# Fitting a minibinder to an acidic site on a VOC family protein

A binder for this site has to cover a patch of hydrophobic side chains while accommodating the charged groups around it, most of them acidic. Burying nonpolar surface is generally favorable, but taking water away from a charge is costly unless a polar partner replaces it. The target is a VOC family protein from Cellvibrionales, possibly one domain of it, and the binder is a helical miniprotein of 68 residues.

Target sequence: MDQKPLQRDIFQSAWVVDDVESASHFWAKNFGVGPFLLFDFGDAFSDILYRGEPGEFIVLLALAQSNRTQIELIQPISHPSVYRDSVSSGKTGFHHVCAWTSDFEADLVSFDSIGCPAALSARSGDTQFAYFDTRDLIGCMFEIVTRNEEVEELFRRVEDASINWDGSDPVRRSN

Starting binder: MELTRSERRSRAAYPIIRYFRSRGRTSILDAWEAAKSFTDEEVDALLALDDEDEIDDLVEAGLEAKAA

Predicted complex (target, then binder):
Amino acid sequence: MDQKPLQRDIFQSAWVVDDVESASHFWAKNFGVGPFLLFDFGDAFSDILYRGEPGEFIVLLALAQSNRTQIELIQPISHPSVYRDSVSSGKTGFHHVCAWTSDFEADLVSFDSIGCPAALSARSGDTQFAYFDTRDLIGCMFEIVTRNEEVEELFRRVEDASINWDGSDPVRRSN
Amino acid sequence: MELTRSERRSRAAYPIIRYFRSRGRTSILDAWEAAKSFTDEEVDALLALDDEDEIDDLVEAGLEAKAA
Repeated sequence: MDQKPLQRDIFQSAWVVDDVESASHFWAKNFGVGPFLLFDFGDAFSDILYRGEPGEFIVLLALAQSNRTQIELIQPISHPSVYRDSVSSGKTGFHHVCAWTSDFEADLVSFDSIGCPAALSARSGDTQFAYFDTRDLIGCMFEIVTRNEEVEELFRRVEDASINWDGSDPVRRSN
Repeated sequence: MELTRSERRSRAAYPIIRYFRSRGRTSILDAWEAAKSFTDEEVDALLALDDEDEIDDLVEAGLEAKAA
């Protein structure tokens, strides 16, 4: 009668930071997490909704792989921002975990059904992502991102760079 | 409350990004590096303007001064 619970494949933990390059160097030097690949998505984001209203989504971000966990550092630039909902300007803080989605629209409905409609949703090409304001439930926001070959290749580049990394060149522009 | 220097500089990145985009330049990293190169006076001047053309002129002047 009851369906199996939806199993989430959580792969990422993310922090909001004041300066993404400085934070990447700090993590690399002090925690041995790296290298960080700095991604510049330019104007690639579209269909941006902030709490149901059209908005802007401009960020700088860096990714590094720490064993099975992807570490994301995010420097928000545009306003209003789902990141600034949690972490005030000038502060650093944990923001979200991220899981893959195989059915983005169904997951929007699923999170809405537990009282957490998307606080931000956007698209880049075939990739869609959304943040849900689950802070009152689990202490952080929850992100989903579509699983496709382009995103997996981007994340594989990050993972590959971490294999046998000797600490050199800890922060790299990747595009 | 007053914005910190860091907060003001971060906010100034937005008009620089807009200026870049109007000229077909989409790099956010380049815009952020430019914002970091502006003086506190240039940042304050940018944040005080509402008119898009005046903002663009000020950004252009600041960038030209840095290119020397």

All structures and binding effects described here are computed predictions, not measurements. Each variant adds one binder mutation to the baseline, the best design so far, and is compared with it.

## R21D

What happens when arginine 21, in the binder's first helix, becomes aspartate?

Result: Predicted affinity is far lower, and the starting design remains the baseline. R21 hydrogen-bonds to the backbone of target G42 and rests against target D43. Aspartate loses that bond and puts a negative charge beside D43, so repulsion probably compounds the loss. Binder I17 and T26 also lose contact with target I58 and D43, respectively.

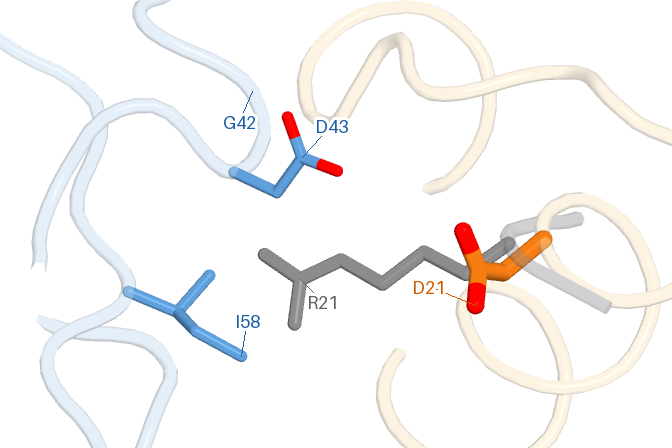
R21D is shown with the old side chain in gray, the new one in orange, and target G42, D43 and I58 in blue. Each close-up shows one of several predicted models, with close polar atoms joined by dashes; the text follows the consensus of the predictions, so the two can differ.

## R21M

How does uncharged methionine fare at the same position?

Result: This variant is predicted to bind worse and is dropped. Methionine still lies against target D43, but its side chain cannot donate a hydrogen bond to the target's G42 backbone. Length alone apparently does not replace arginine's polar tip.

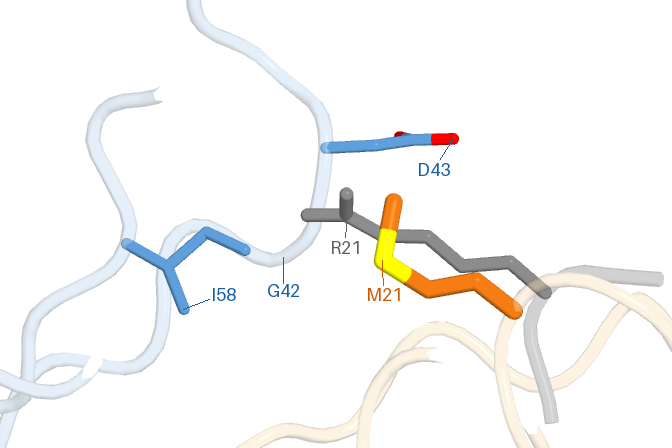
R21M is shown with target G42, D43 and I58.

## K36Y

What does tyrosine do in place of lysine 36, in the second helix?

Result: The predicted effect is negative, so lysine stays. K36 has no consistent target partner in this baseline, and tyrosine only grazes target D19. Losing a positive charge near an acidic surface may be the cost.

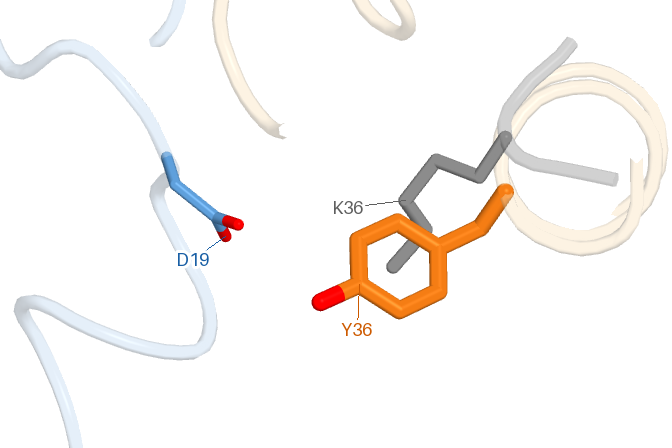
K36Y appears beside target D19.

## S6A

What follows when serine 6, early in the first helix, becomes alanine?

Result: Predicted affinity is about the same, and the baseline keeps serine. The hydrogen bond to target D18 gives way to light contact with target D18, S89 and G90. Elsewhere, binder K36 gains a salt bridge to target D19. Either the serine's bond contributes little or the new contacts offset its loss.

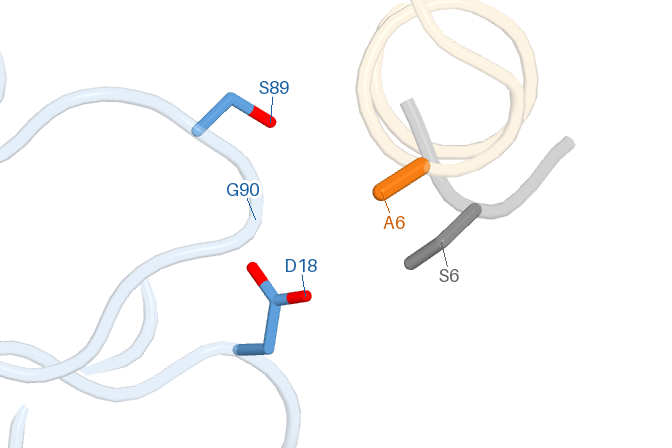
S6A is shown with target D18, S89 and G90.

## R21F

How does an aromatic ring compare with arginine at binder position 21?

Result: Phenylalanine is predicted to weaken binding and is not kept. The ring sits against target G42 and D43 without the backbone hydrogen bond. Every replacement tried here loses both that bond and the positive charge, which suggests that one or both matter.

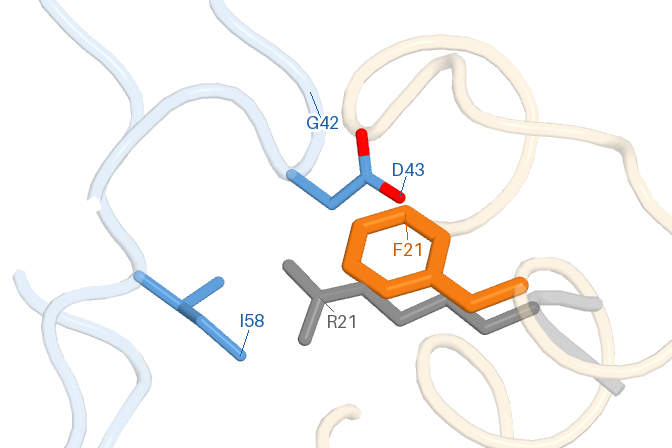
R21F appears with target G42, D43 and I58.

## I28V

What happens when isoleucine 28, in the second helix, is shortened to valine?

Result: Predicted affinity is higher, and I28V enters the baseline. Like isoleucine, valine hydrogen-bonds through its backbone to target D40 and nestles against target G42, I58 and L60. Binder K36 also gains a salt bridge to target D19. The smaller branched side chain may fit more easily, though its unchanged partners offer no clear explanation.

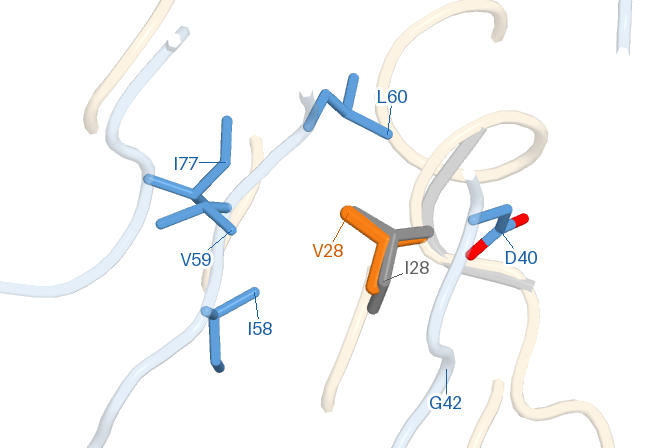
I28V is shown among target D40, G42, I58, V59, L60 and I77.

## D30A

What is the effect of trimming aspartate 30, in the second helix, to alanine?

Result: The predicted effect is neutral, and D30 stays. Its salt bridge to target R173 disappears, and alanine merely brushes target D40. Binder E33 pairs with R173 instead, which may compensate.

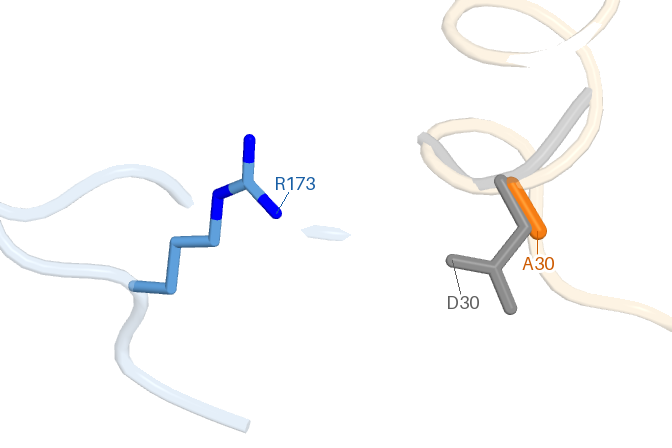
D30A appears with target R173.

## D30Q

How does glutamine, polar but uncharged, fare there?

Result: Predicted binding is again essentially unchanged, so the baseline stands. Glutamine finds no lasting target contact, and binder E33 again takes over the salt bridge to target R173. Both variants suggest that D30 is replaceable when another acid is within reach.

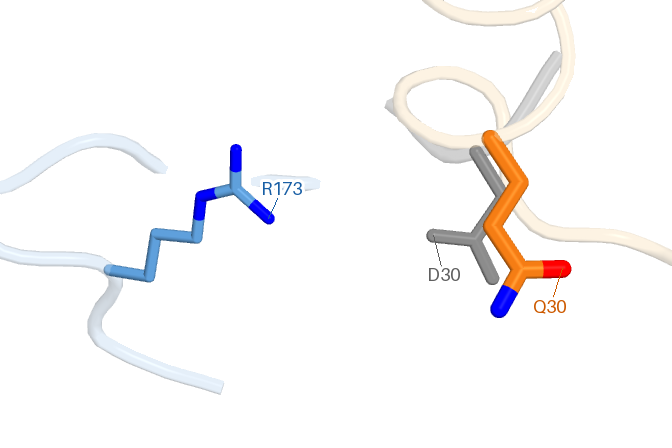
D30Q is shown with target R173.

## L29Y

What does tyrosine do in place of leucine 29, in the second helix?

Result: The mutation is predicted to strengthen binding and joins I28V in the baseline. Tyrosine preserves leucine's backbone hydrogen bond to target D40 and its packing against target D40, L60 and R173. It also reaches target L38 and hydrogen-bonds to target E21. A ring tipped with a hydroxyl plausibly suits this border between nonpolar and acidic surface.

Contacts shift elsewhere too. Target D18 gains a hydrogen bond from binder T4, now bonds to binder S6 through its backbone, and has the like charge of binder E7 nearby. Binder K36 loses its salt bridge to target D19.

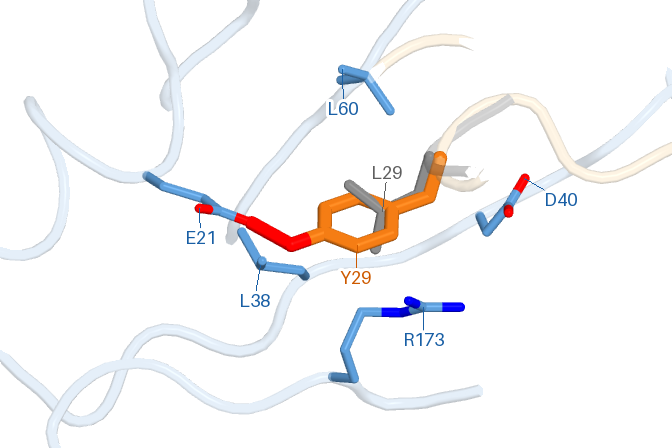
L29Y appears among target E21, L38, D40, L60 and R173.

## I16L

What follows when isoleucine 16, in the first helix, becomes its isomer leucine?

Result: The variant is less likely to bind, by the model, and is set aside. Neither residue keeps contact with the target, although binder S6 loses its bond to the target's D18 backbone. The contacts at position 16 do not explain the outcome.

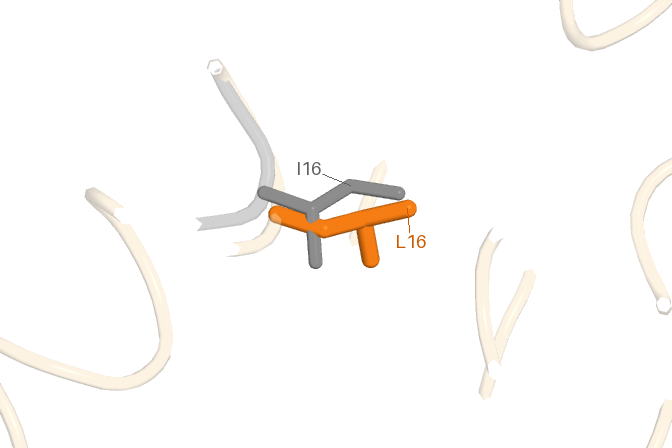
I16L is shown with no target residue close enough to draw.

## S6Q

How does the longer glutamine compare with serine at binder position 6?

Result: Predicted affinity is lower, so serine remains. Glutamine keeps the hydrogen bond to the backbone of target D18 and adds packing against that residue. However, hydrogen bonds from binder T4 to target D18 and from binder R11 to target S89 are lost. Since alanine is tolerated in an earlier baseline, the extra bulk may be what unsettles these neighbors.

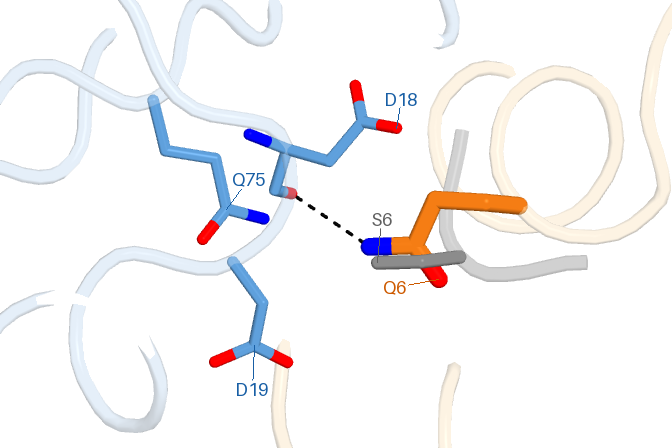
S6Q appears with target D18, D19 and Q75.

## Y29K

What happens when lysine replaces the binder's tyrosine 29?

Result: This variant is predicted to bind far worse, and tyrosine stays. Y29 touches target E21, L38, D40, L60 and R173, whereas the lysine variant cannot be placed reliably on the target, leaving its contacts unknown. Leucine and tyrosine both offer broad nonpolar surface, so a slender, positively charged side chain may be a poor match beside target L60 and R173.

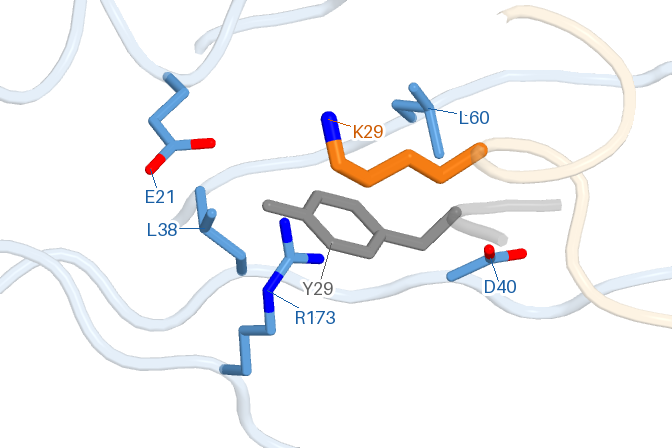
Y29K is shown with target E21, L38, D40, L60 and R173.

## E7V

What is the effect of exchanging glutamate 7, in the first helix, for valine?

Result: Predicted affinity hardly changes, and the baseline retains E7. Glutamate forms a salt bridge with target R84 and touches target S89, but lies near the like charge of target D18. Valine rests against D18 and S89, so losing an attraction may balance relieving a repulsion. Nearby, binder T4 and S6 lose their hydrogen bonds to D18, S6 leans against it instead, and binder R11 parts from target H79.

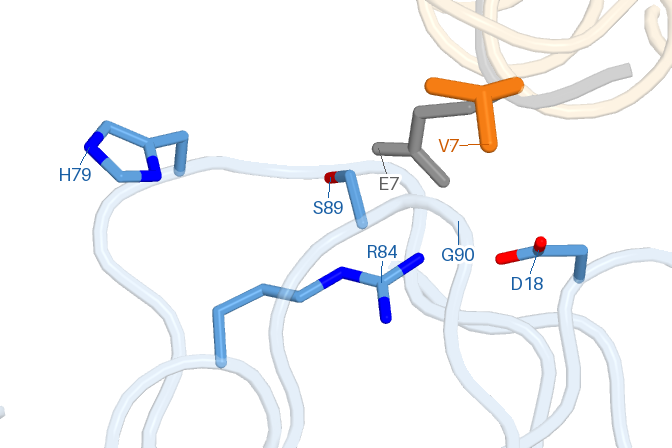
E7V appears among target D18, H79, R84, S89 and G90.

## I17L

How does leucine fare in place of isoleucine 17, in the first helix?

Result: The predicted effect is positive, and I17L is carried into the baseline. Both side chains contact target I58. Farther away, binder S6 gains packing against target D18, and binder E7 gains a hydrogen bond to the backbone of target G90. Leucine's different branching may let the helix settle more favorably along the target.

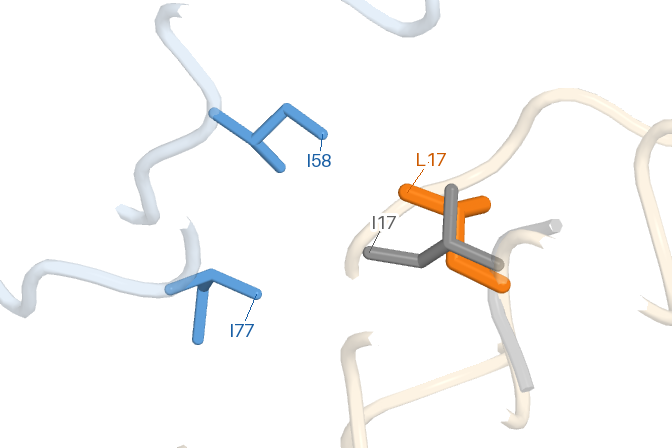
I17L is shown with target I58 and I77.

## D56N

What follows when aspartate 56, in the binder's fourth helix, becomes asparagine?

Result: The variant is predicted to bind about equally well and is not adopted. Neither side chain has a regular target partner, so this charge probably matters little to the interface. A contact between binder Y29 and target F39 disappears without evident cost.

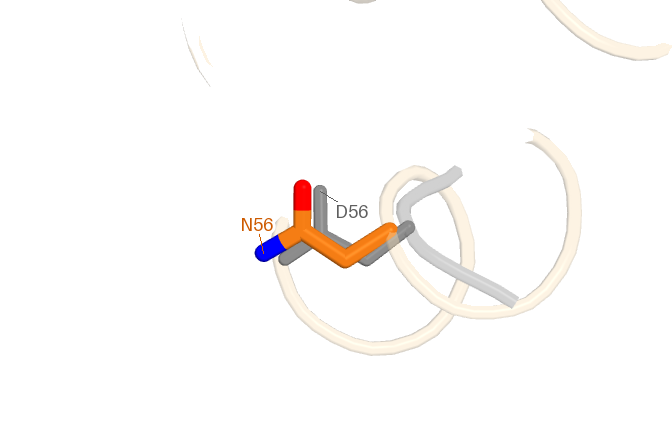
D56N is shown with no target residue near enough to draw.

## I17L, I28V and L29Y together

The best design carries these three mutations. It is predicted to bind far better than the starting design, and its interface is modelled with confidence.

Final binder: MELTRSERRSRAAYPILRYFRSRGRTSVYDAWEAAKSFTDEEVDALLALDDEDEIDDLVEAGLEAKAA

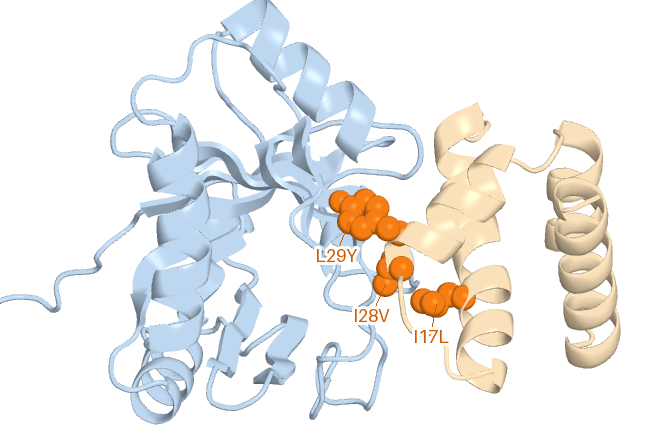
The final complex is shown with the target in pale blue, the binder in pale orange, and the side chains changed by I17L, I28V and L29Y as orange spheres.

## What does this target want from a binder?

The predictions favor well-fitted nonpolar side chains over target L38, I58 and L60: leucine at binder position 17, valine at 28 and tyrosine at 29. The backbones of binder 28 and 29 hydrogen-bond to target D40. Y29's bond to target E21 is absent from the final complex, where binder K36 pairs with E21, so ring packing looks like its more consistent role. Binder Y14 and W32 also cover target I58 and L60, respectively, though no variant tests them.

At the acidic rim, the predictions favor arginine at binder position 21, reaching target G42 and D43, along with lysine at 36 and a small residue at 6. Binder positions 7, 30 and 56 tolerate the replacements tried.

They argue most strongly against aspartate at binder position 21 and lysine at 29, and also against nonpolar residues at 21, glutamine at 6 and tyrosine at 36. Even conservative mutations depend on location: changing isoleucine to leucine raises predicted affinity at binder position 17 and lowers it at 16.